The target is a bacterial DUF7508 domain-containing protein.

Target sequence: MALDQTWEFTALMVASAPGEPGVYALWEKGDLIYYGAALGGTMTIRSRLGDHFSGRDGACTVRATHYSWELSLDPKAREAALLDEYRAAHHRLPRCNAKAA

Starting nanobody, numbered sequentially rather than by an antibody scheme: QVQLVESGGGLVQPGGSLRLSCVDSRSISDVLVGNWYRQAPGKERELVAALLLDGSAPYADSVKGRFTISRDNAKNTVYLQMRDLKPEDTAVYYCNLVREEDWPNSPWGQGTQVTVSS

Predicted complex (target, then binder):
């Protein structure tokens, strides 16, 4: 699975993520903490990861140490599928997706 | 006005070697990250190797120890040296050079085909 390949979450390494639509995962020391989507246009995997890295999406995801990504022509559906799979396996959302909880 | 050209692909037997080249019409001295991606038939494009401005070079787990990314600023070229090629390395390989002005996206080249057949 493309999301199994992780990369260090650093300012330079975010530039290796594609400027394309798709989904991404954020990891804290091997624990998956967030699934997200980049829907297209100016919203790309690279730009969304940059927003998380700089803290613009709050304090939860800024704690990530690694990221992974997968290109997708239907990022919203793919993100929903990933969240459904996670809930089936863990009986909860990833910690940062459940931020209001 | 992207002028990236990938080359060096071809048909090789398992265990063979190829060196891919990514030539840019602009200077590459200001490139923050040089990336090589690949896309196998029926699969999504994936990152294979990156060469960061700080000199470090992370690799996908599947190619670690077999592939080496490097650059030659005088020739405006980023290379991917591939050794011990396997059938699963069969893909179109794409170069992507990211500069600060390319944020949040950057254009793709047309790619170069690598075919490893037993």
């Amino acid at each position: 699975m493309a999301l199994d390949q992780t990369w260090e979450f650093t300012a330079l390494m975010v530039a290796s993520a594609p400027g394309e639509p798709g989904v991404y995962a954020l990891w804290e020391k091997g624990d998956l903490i967030y699934y997200g989507a980049a829907l297209g246009g100016t919203m790309t995997i690279r730009s969304r990861l940059g927003d998380h890295f700089s803290g613009r999406d709050g304090a939860c995801t800024v704690r990530a140490t690694h990221y992974s990504w997968e290109l997708s022509l239907d990022p919203k559906a793919r993100e929903a599928a990933l969240l459904d799979e996670y809930r089936a396996a863990h009986h909860r959302l990833p910690r940062c997706n459940a931020k209001a909880a | 006005q992207v002028q990236l050209v990938e080359s060096g692909g071809g048909l090789v037997q398992p265990g063979g070697s190829l060196r891919l080249s990514c030539v840019d019409s602009r200077s590459i001295s200001d490139v923050l990250v040089g990336n090589w991606y690949r896309q196998a038939p029926g699969k999504e494009r994936e990152l294979v190797a990156a060469l960061l401005l700080d000199g470090s070079a992370p690799y996908a787990d599947s190619v670690k120890g077999r592939f080496t990314i490097s650059r030659d600023n005088a020739k405006n070229t980023v290379y991917l040296q591939m050794r011990d090629l396997k059938p699963e390395d069969t893909a179109v390989y794409y170069c992507n050079l990211v500069r600060e002005e390319d944020w949040p996206n950057s254009p793709w080249g047309q790619g170069t085909q690598v075919t490893v057949s037993s």

All structures and binding outcomes here are computer predictions, not measurements.

The first trial changes the binder by N35→T/A50→H, and the predicted outcome is a large decline. In the starting design, N35 in CDR1 hydrogen-bonds to and packs against the target's S16, while A50 in CDR2 only grazes target M13 and S16. The variant has no reliable pose. A histidine may be too bulky so near this helix, but its effect cannot be separated from that of losing the asparagine.

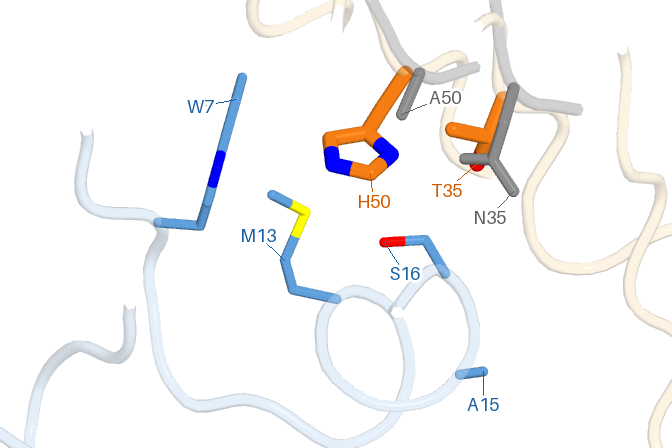
N35→T and A50→H near target W7, M13, A15 and S16, with old side chains gray, new ones orange and target residues blue. In every panel, a dashed line is a polar contact in that particular model; some don't hold up in repeat predictions, and the text doesn't count them.

The predicted affinity of D54→E/V98→D comes out far behind the starting design, which remains the current lead. D54 in CDR2 rests against target L12, and V98 in CDR3 against target A15 and R46. The mutant cannot be placed with confidence. An aspartate might seem a natural partner for the arginine, but burying a charge against an alanine is probably costly.

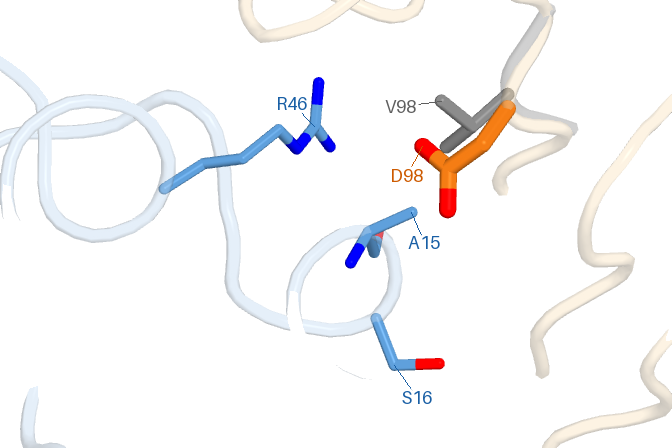
V98→D, laid onto the earlier design's pose, with target A15, S16 and R46.

Judged against the current lead, V33→I/P104→Q has a looser modelled hold. In CDR1, V33 packs against target A15 and S16, whereas isoleucine lies against L12 and A15. In CDR3, the backbone hydrogen bond to target R46 passes from position 104 to W103. Binder V98 loses R46, and binder E44 reaches target L71. Contacts are mostly exchanged, so the cause of the decline is unclear.

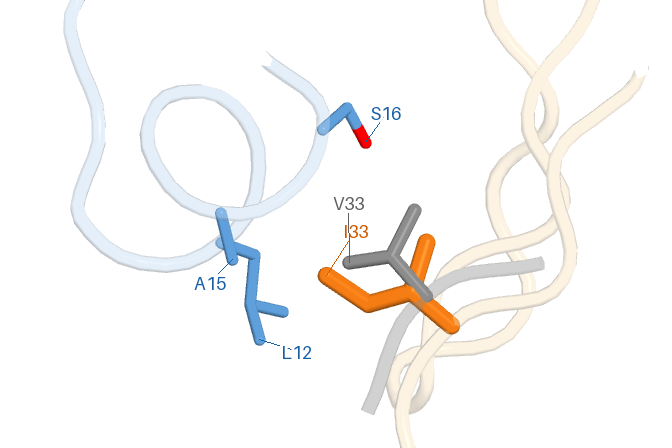
V33→I beside target L12, A15 and S16.

With N35→A/P104→L, predicted binding is essentially unchanged, and the starting design stays. Alanine gives up both the hydrogen bond and the packing with target S16. The leucine only brushes target T42, and binder W103 again takes over the backbone bond to R46. Unless the two mutations offset each other, neither the asparagine's bond nor the proline is essential.

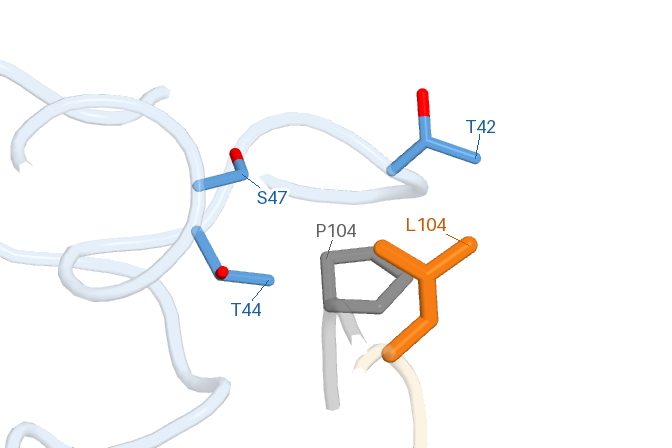
P104→L near target T42, T44 and S47.

N35→Y/L53→R falls far behind in computed affinity. The tyrosine replaces a compact side chain already in contact with target S16, and the arginine replaces a CDR2 leucine that scarcely reaches target L12. No dependable pose emerges. Since position 35 tolerates an alanine, crowding by the ring is a likelier explanation than the missing hydrogen bond, although the arginine may contribute.

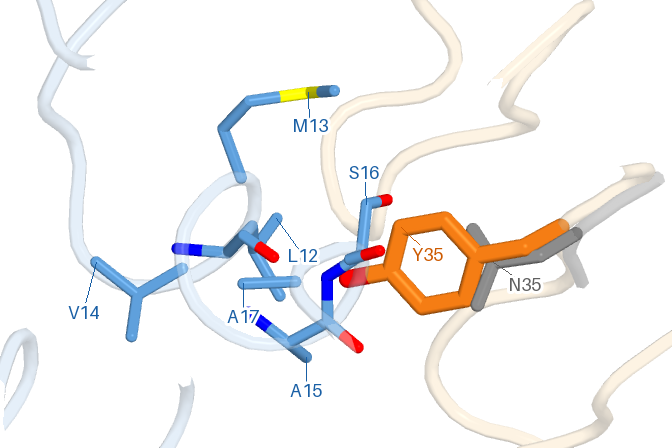
N35→Y, laid onto the earlier design's pose, beside the target stretch from L12 to A17.

The predicted grip of P58→K/S106→D is weaker than the current lead's. In CDR2, the lysine keeps the proline's packing on target W7 and M13 and adds a salt bridge to E8. In CDR3, the aspartate turns a faint contact with target R46 into another salt bridge. Binder V33, E44 and L47 gain packing, while V98 loses R46. These contacts do not explain the decline, but charged groups must shed water to pair up, and a salt bridge need not repay that cost.

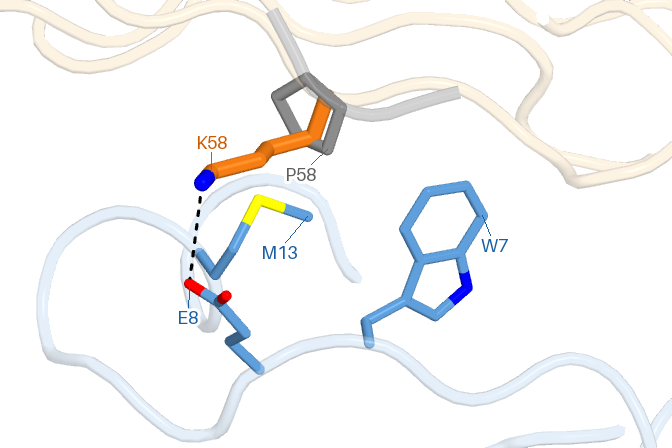
P58→K with target W7, E8 and M13.

The next trial, P58→K/N105→Q, improves predicted binding and becomes the current lead. K58 again bridges to target E8 and packs against M13, though no longer against W7, and the binder's framework L47 gains target S16. Position 105 in CDR3 stays at the fringe of the interface with either amide. The lysine is the more visible contributor, and its success here suggests that S106→D was the liability in the previous pair.

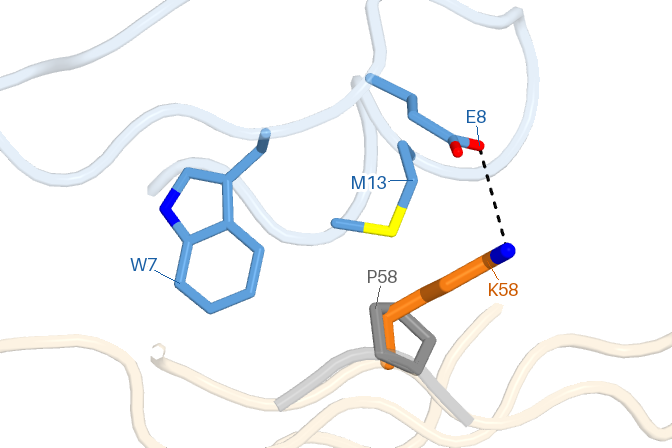
P58→K, from the variant that also carries N105→Q, with target W7, E8 and M13.

Set against this new lead, N35→H/W103→E trails badly in modelled affinity, and its pose is uncertain. The histidine puts a ring where asparagine fits against target S16. The glutamate removes a CDR3 tryptophan that covers target A15 and R46. Either could be damaging: the first may crowd the helix, and the second trades a broad packing surface for a flexible charge.

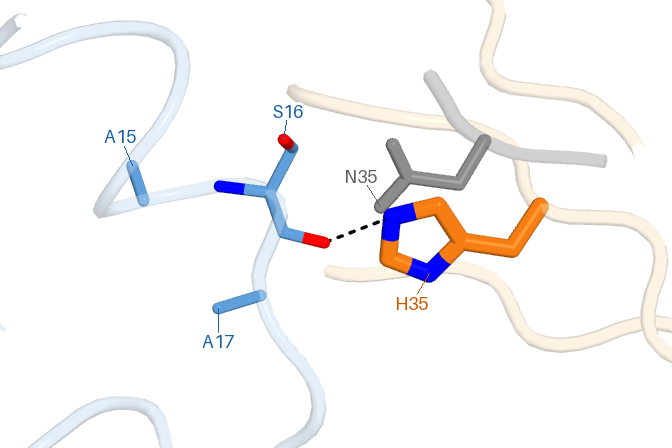
N35→H beside target A15, S16 and A17.

L32→P/S106→K is predicted to hold the target far more loosely. L32 makes only glancing contact with target L12, but S106 hydrogen-bonds to target R46 in the current lead. The variant has no trustworthy pose. Lysine would bring a positive charge up to the arginine, and proline could distort CDR1, so both are plausible culprits.

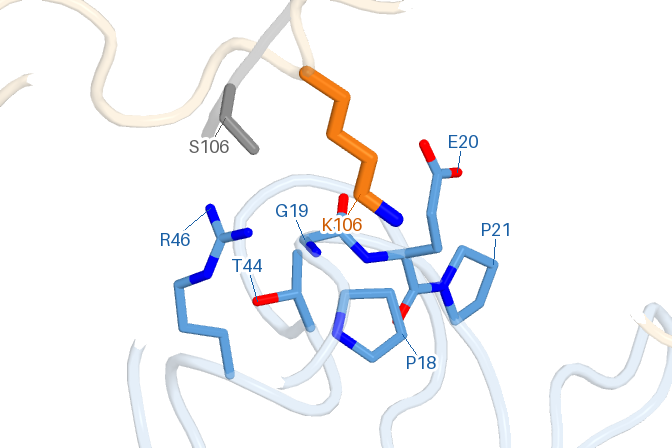
S106→K, laid onto the earlier design's pose, near target E20, T44 and R46.

For L53→G/W103→Y, the predicted result is an improvement, and both mutations are carried forward. Position 53 remains marginal to target L12. The tyrosine still packs against target R46 but leaves A15, and binder L47 loses S16. An aromatic ring suits the flat, charged end of an arginine, and tyrosine preserves that chemistry in a smaller size. The contacts alone do not account for the gain.

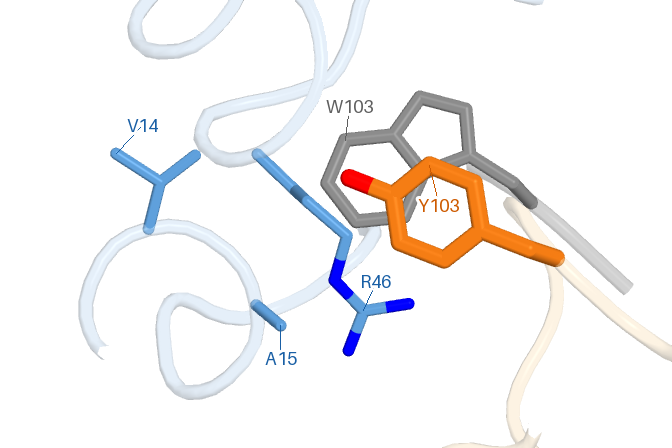
W103→Y with target V14, A15 and R46.

The computed affinity of D54→Q/N96→Y lands far below the current lead's. Position 54 loses its light touch on target L12. In CDR3, the tyrosine forms a hydrogen bond to target R46, which asparagine hardly reached, and binder A50 gains packing on M13. The added contacts do not explain such a drop, though fitting a large ring at 96 may strain the surrounding loop.

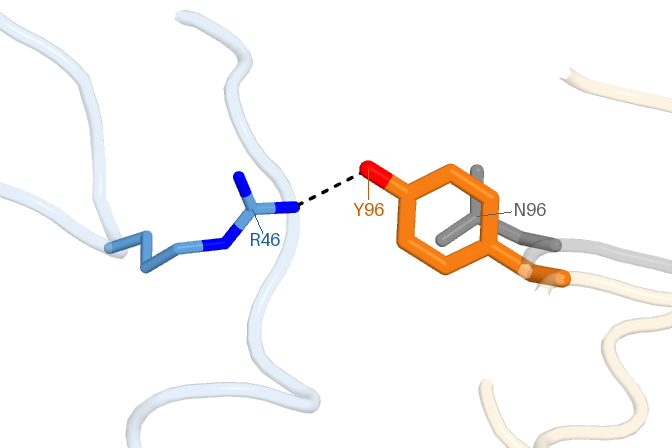
N96→Y with target R46.

V33→H/V98→W has a much weaker predicted hold. Where V33 packs against target L12, histidine also covers A15 and S16 and hydrogen-bonds to the L12 backbone. The tryptophan lies against target R46 in place of the valine's A15. Meanwhile, binder N35 loses its packing on S16 and E44 loses L71. The two rings probably push the surfaces apart, spoiling the fit elsewhere.

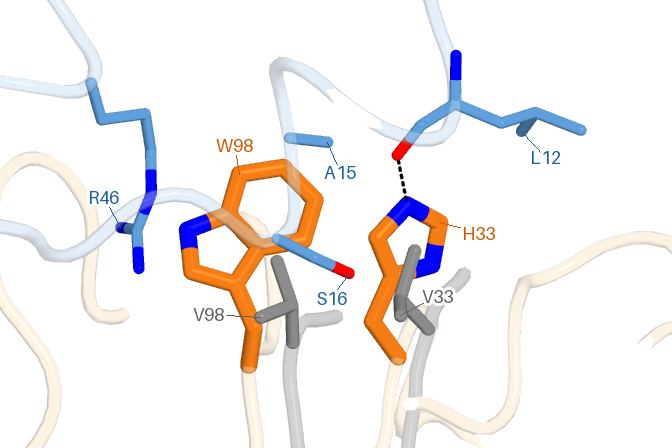
V33→H and V98→W with target L12, A15, S16 and R46.

Making G53→N/P104→N raises predicted binding, and this variant becomes the current lead. Neither asparagine does more than skim the target, at L12 and at R46 and S47 respectively. The backbone bond to R46 moves from binder position 104 to Y103, while framework residues L47 and W108 gain packing on target S16 and E20. Any benefit is probably indirect, through how the loops settle, and cannot be assigned to either mutation.

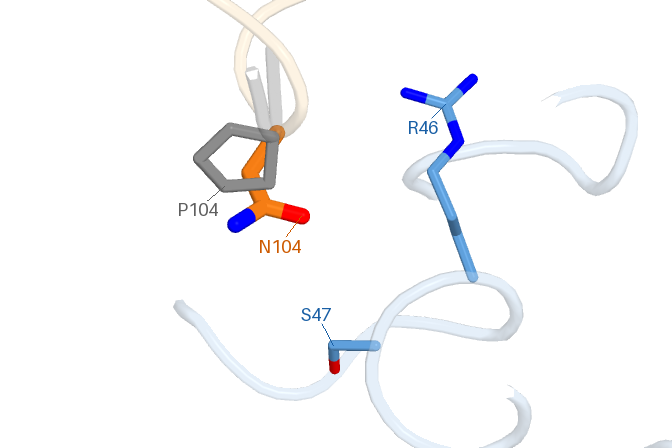
P104→N near target R46 and S47.

A50→V/K58→A comes out behind in predicted affinity. The valine packs against target M13 and S16, which alanine only grazed, and binder V33 and L47 also gain contacts. A58 lies against target W7 and M13 but cannot bridge to E8, and binder N35 loses its hydrogen bond to S16. The extra packing seems not to compensate, which is consistent with a useful role for the lysine.

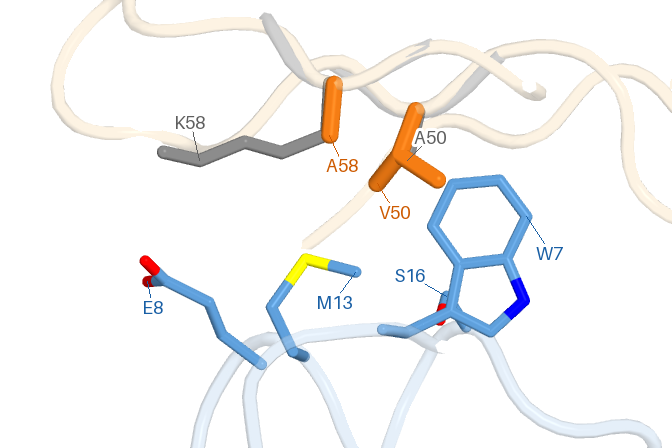
A50→V and K58→A with target W7, E8, M13 and S16.

The modelled hold of V33→L/Y59→G is looser than the current lead's. Leucine shifts the packing at 33 from target L12 and A15 to A15 and S16. Binder A50 gains M13, but N35 loses its bond to S16 and W108 its packing on E20. Position 59 in CDR2 is only just within reach of target W7 either way, so the glycine may instead matter by loosening the binder's own structure.

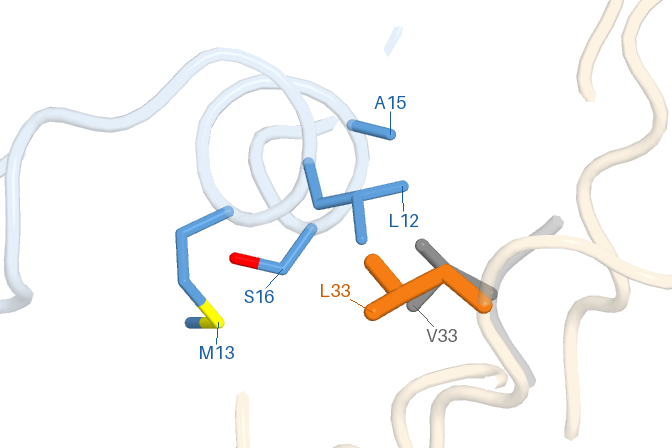
V33→L with target L12, M13, A15 and S16.

L32→V/V98→L brings a decline in predicted binding. Position 32 stays peripheral to target L12, while L98 keeps A15 and extends to R46. Binder V33 loses L12, W108 loses its packing on E20, and L47 trades S16 for W69. The longer side chain at 98 may tilt the binder, gaining one contact at the expense of several.

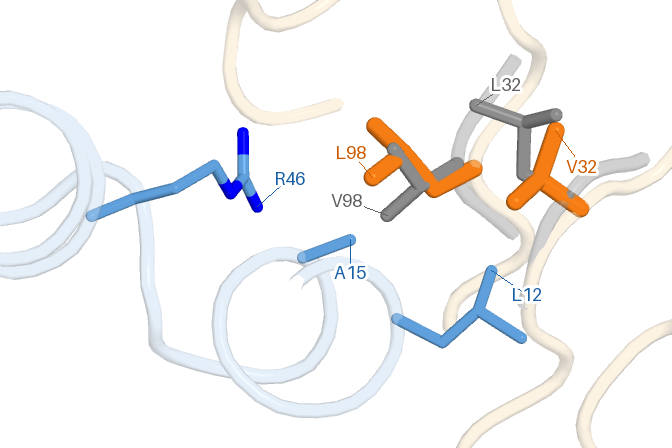
L32→V and V98→L with target L12, A15 and R46.

In computed affinity, V33→W/Y103→V finishes far behind, with no convincing pose. Tryptophan is much larger than the valine that fits against target L12 and A15. At 103, valine removes the ring that covers target A15 and R46 in the current lead. The result fits a need for a small side chain at 33 and an aromatic at 103, without showing which matters more.

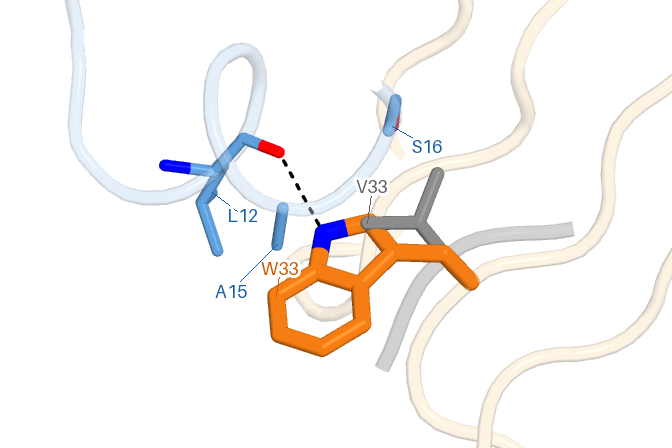
V33→W beside target L12, A15 and S16.

The predicted grip of V98→I/Q105→Y is neither firmer nor looser, so the current lead stays. Isoleucine packs against target A15 just as valine does, and position 105 has no lasting contact before or after. Like valine, isoleucine branches next to the backbone, which may be why it is tolerated where leucine appears not to be.

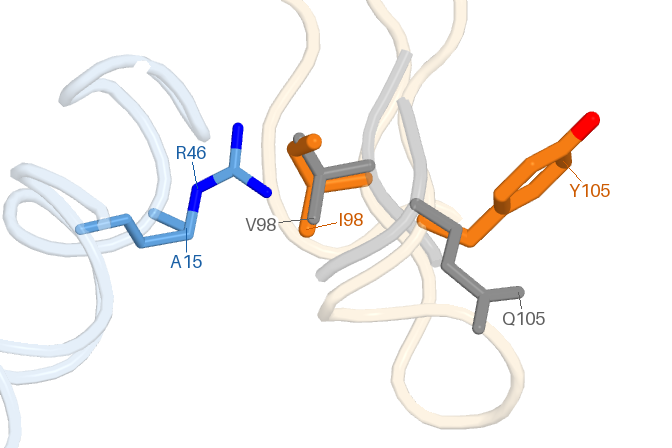
V98→I and Q105→Y with target A15 and R46.

With L52→W/Y59→V, predicted binding drops sharply. In CDR2, the tryptophan keeps the leucine's packing on target L12 and M13 and adds a hydrogen bond to the L12 backbone. Position 59 stays marginal to target W7. However, binder V33 loses L12 and V98 loses A15. The large ring may lever these valines off the helix, although removing Y59 could also be responsible.

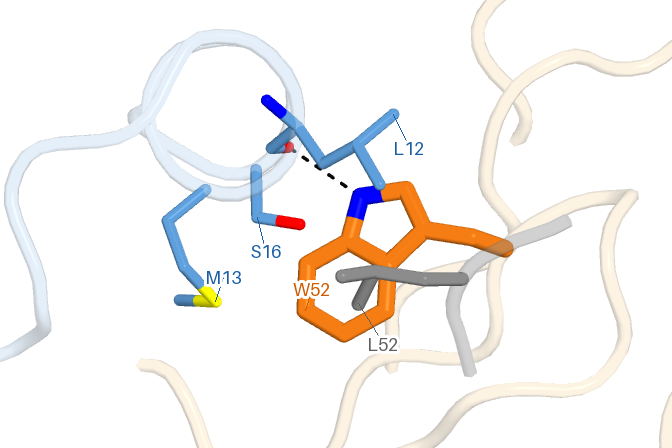
L52→W with target L12, M13 and S16.

The best design overall carries L53→N/P58→K/W103→Y/P104→N/N105→Q. It has a confidently modelled interface and is predicted to bind far better than the starting nanobody.

Final sequence: QVQLVESGGGLVQPGGSLRLSCVDSRSISDVLVGNWYRQAPGKERELVAALLNDGSAKYADSVKGRFTISRDNAKNTVYLQMRDLKPEDTAVYYCNLVREEDYNQSPWGQGTQVTVSS

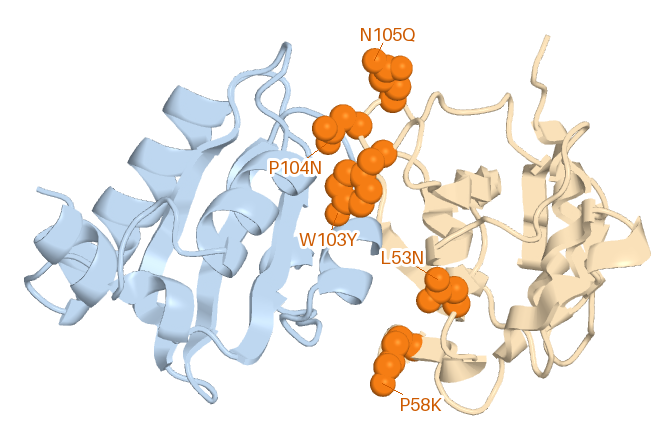
The final complex, with the target pale blue, the binder pale orange and side chains that differ from the start shown as orange spheres.

Because the mutations come in pairs, the preferences at single positions are inferences. Against the target's helical L12, M13, A15 and S16, the predictions favor compact hydrophobic side chains: valine at binder position 33, leucine at 52, and valine or isoleucine at 98, with alanine left at 50. Asparagine at 35 bonds to S16, though alanine appears tolerable there.

At target R46, the predictions favor an aromatic at binder position 103, with tyrosine in the best design, and a neutral serine at 106. Lysine at 58 suits target E8 and M13, offering a charge to one and its hydrocarbon stem to the other. The binder's framework completes the interface: Y37 meets target S16 and W69, L47 and A60 cover W7, E44 meets L71, D61 bonds to Q5, and W108 engages E20.

The predictions argue against rings at binder positions 33, 35, 50, 52, 96 and 98, charges at 98, 103 and 106, and replacing D54 or Y59. Positions 53, 104 and 105 leave more room for variation. Above all, they favor a close fit along the target's helix over any extra hydrogen bond or salt bridge that disturbs it.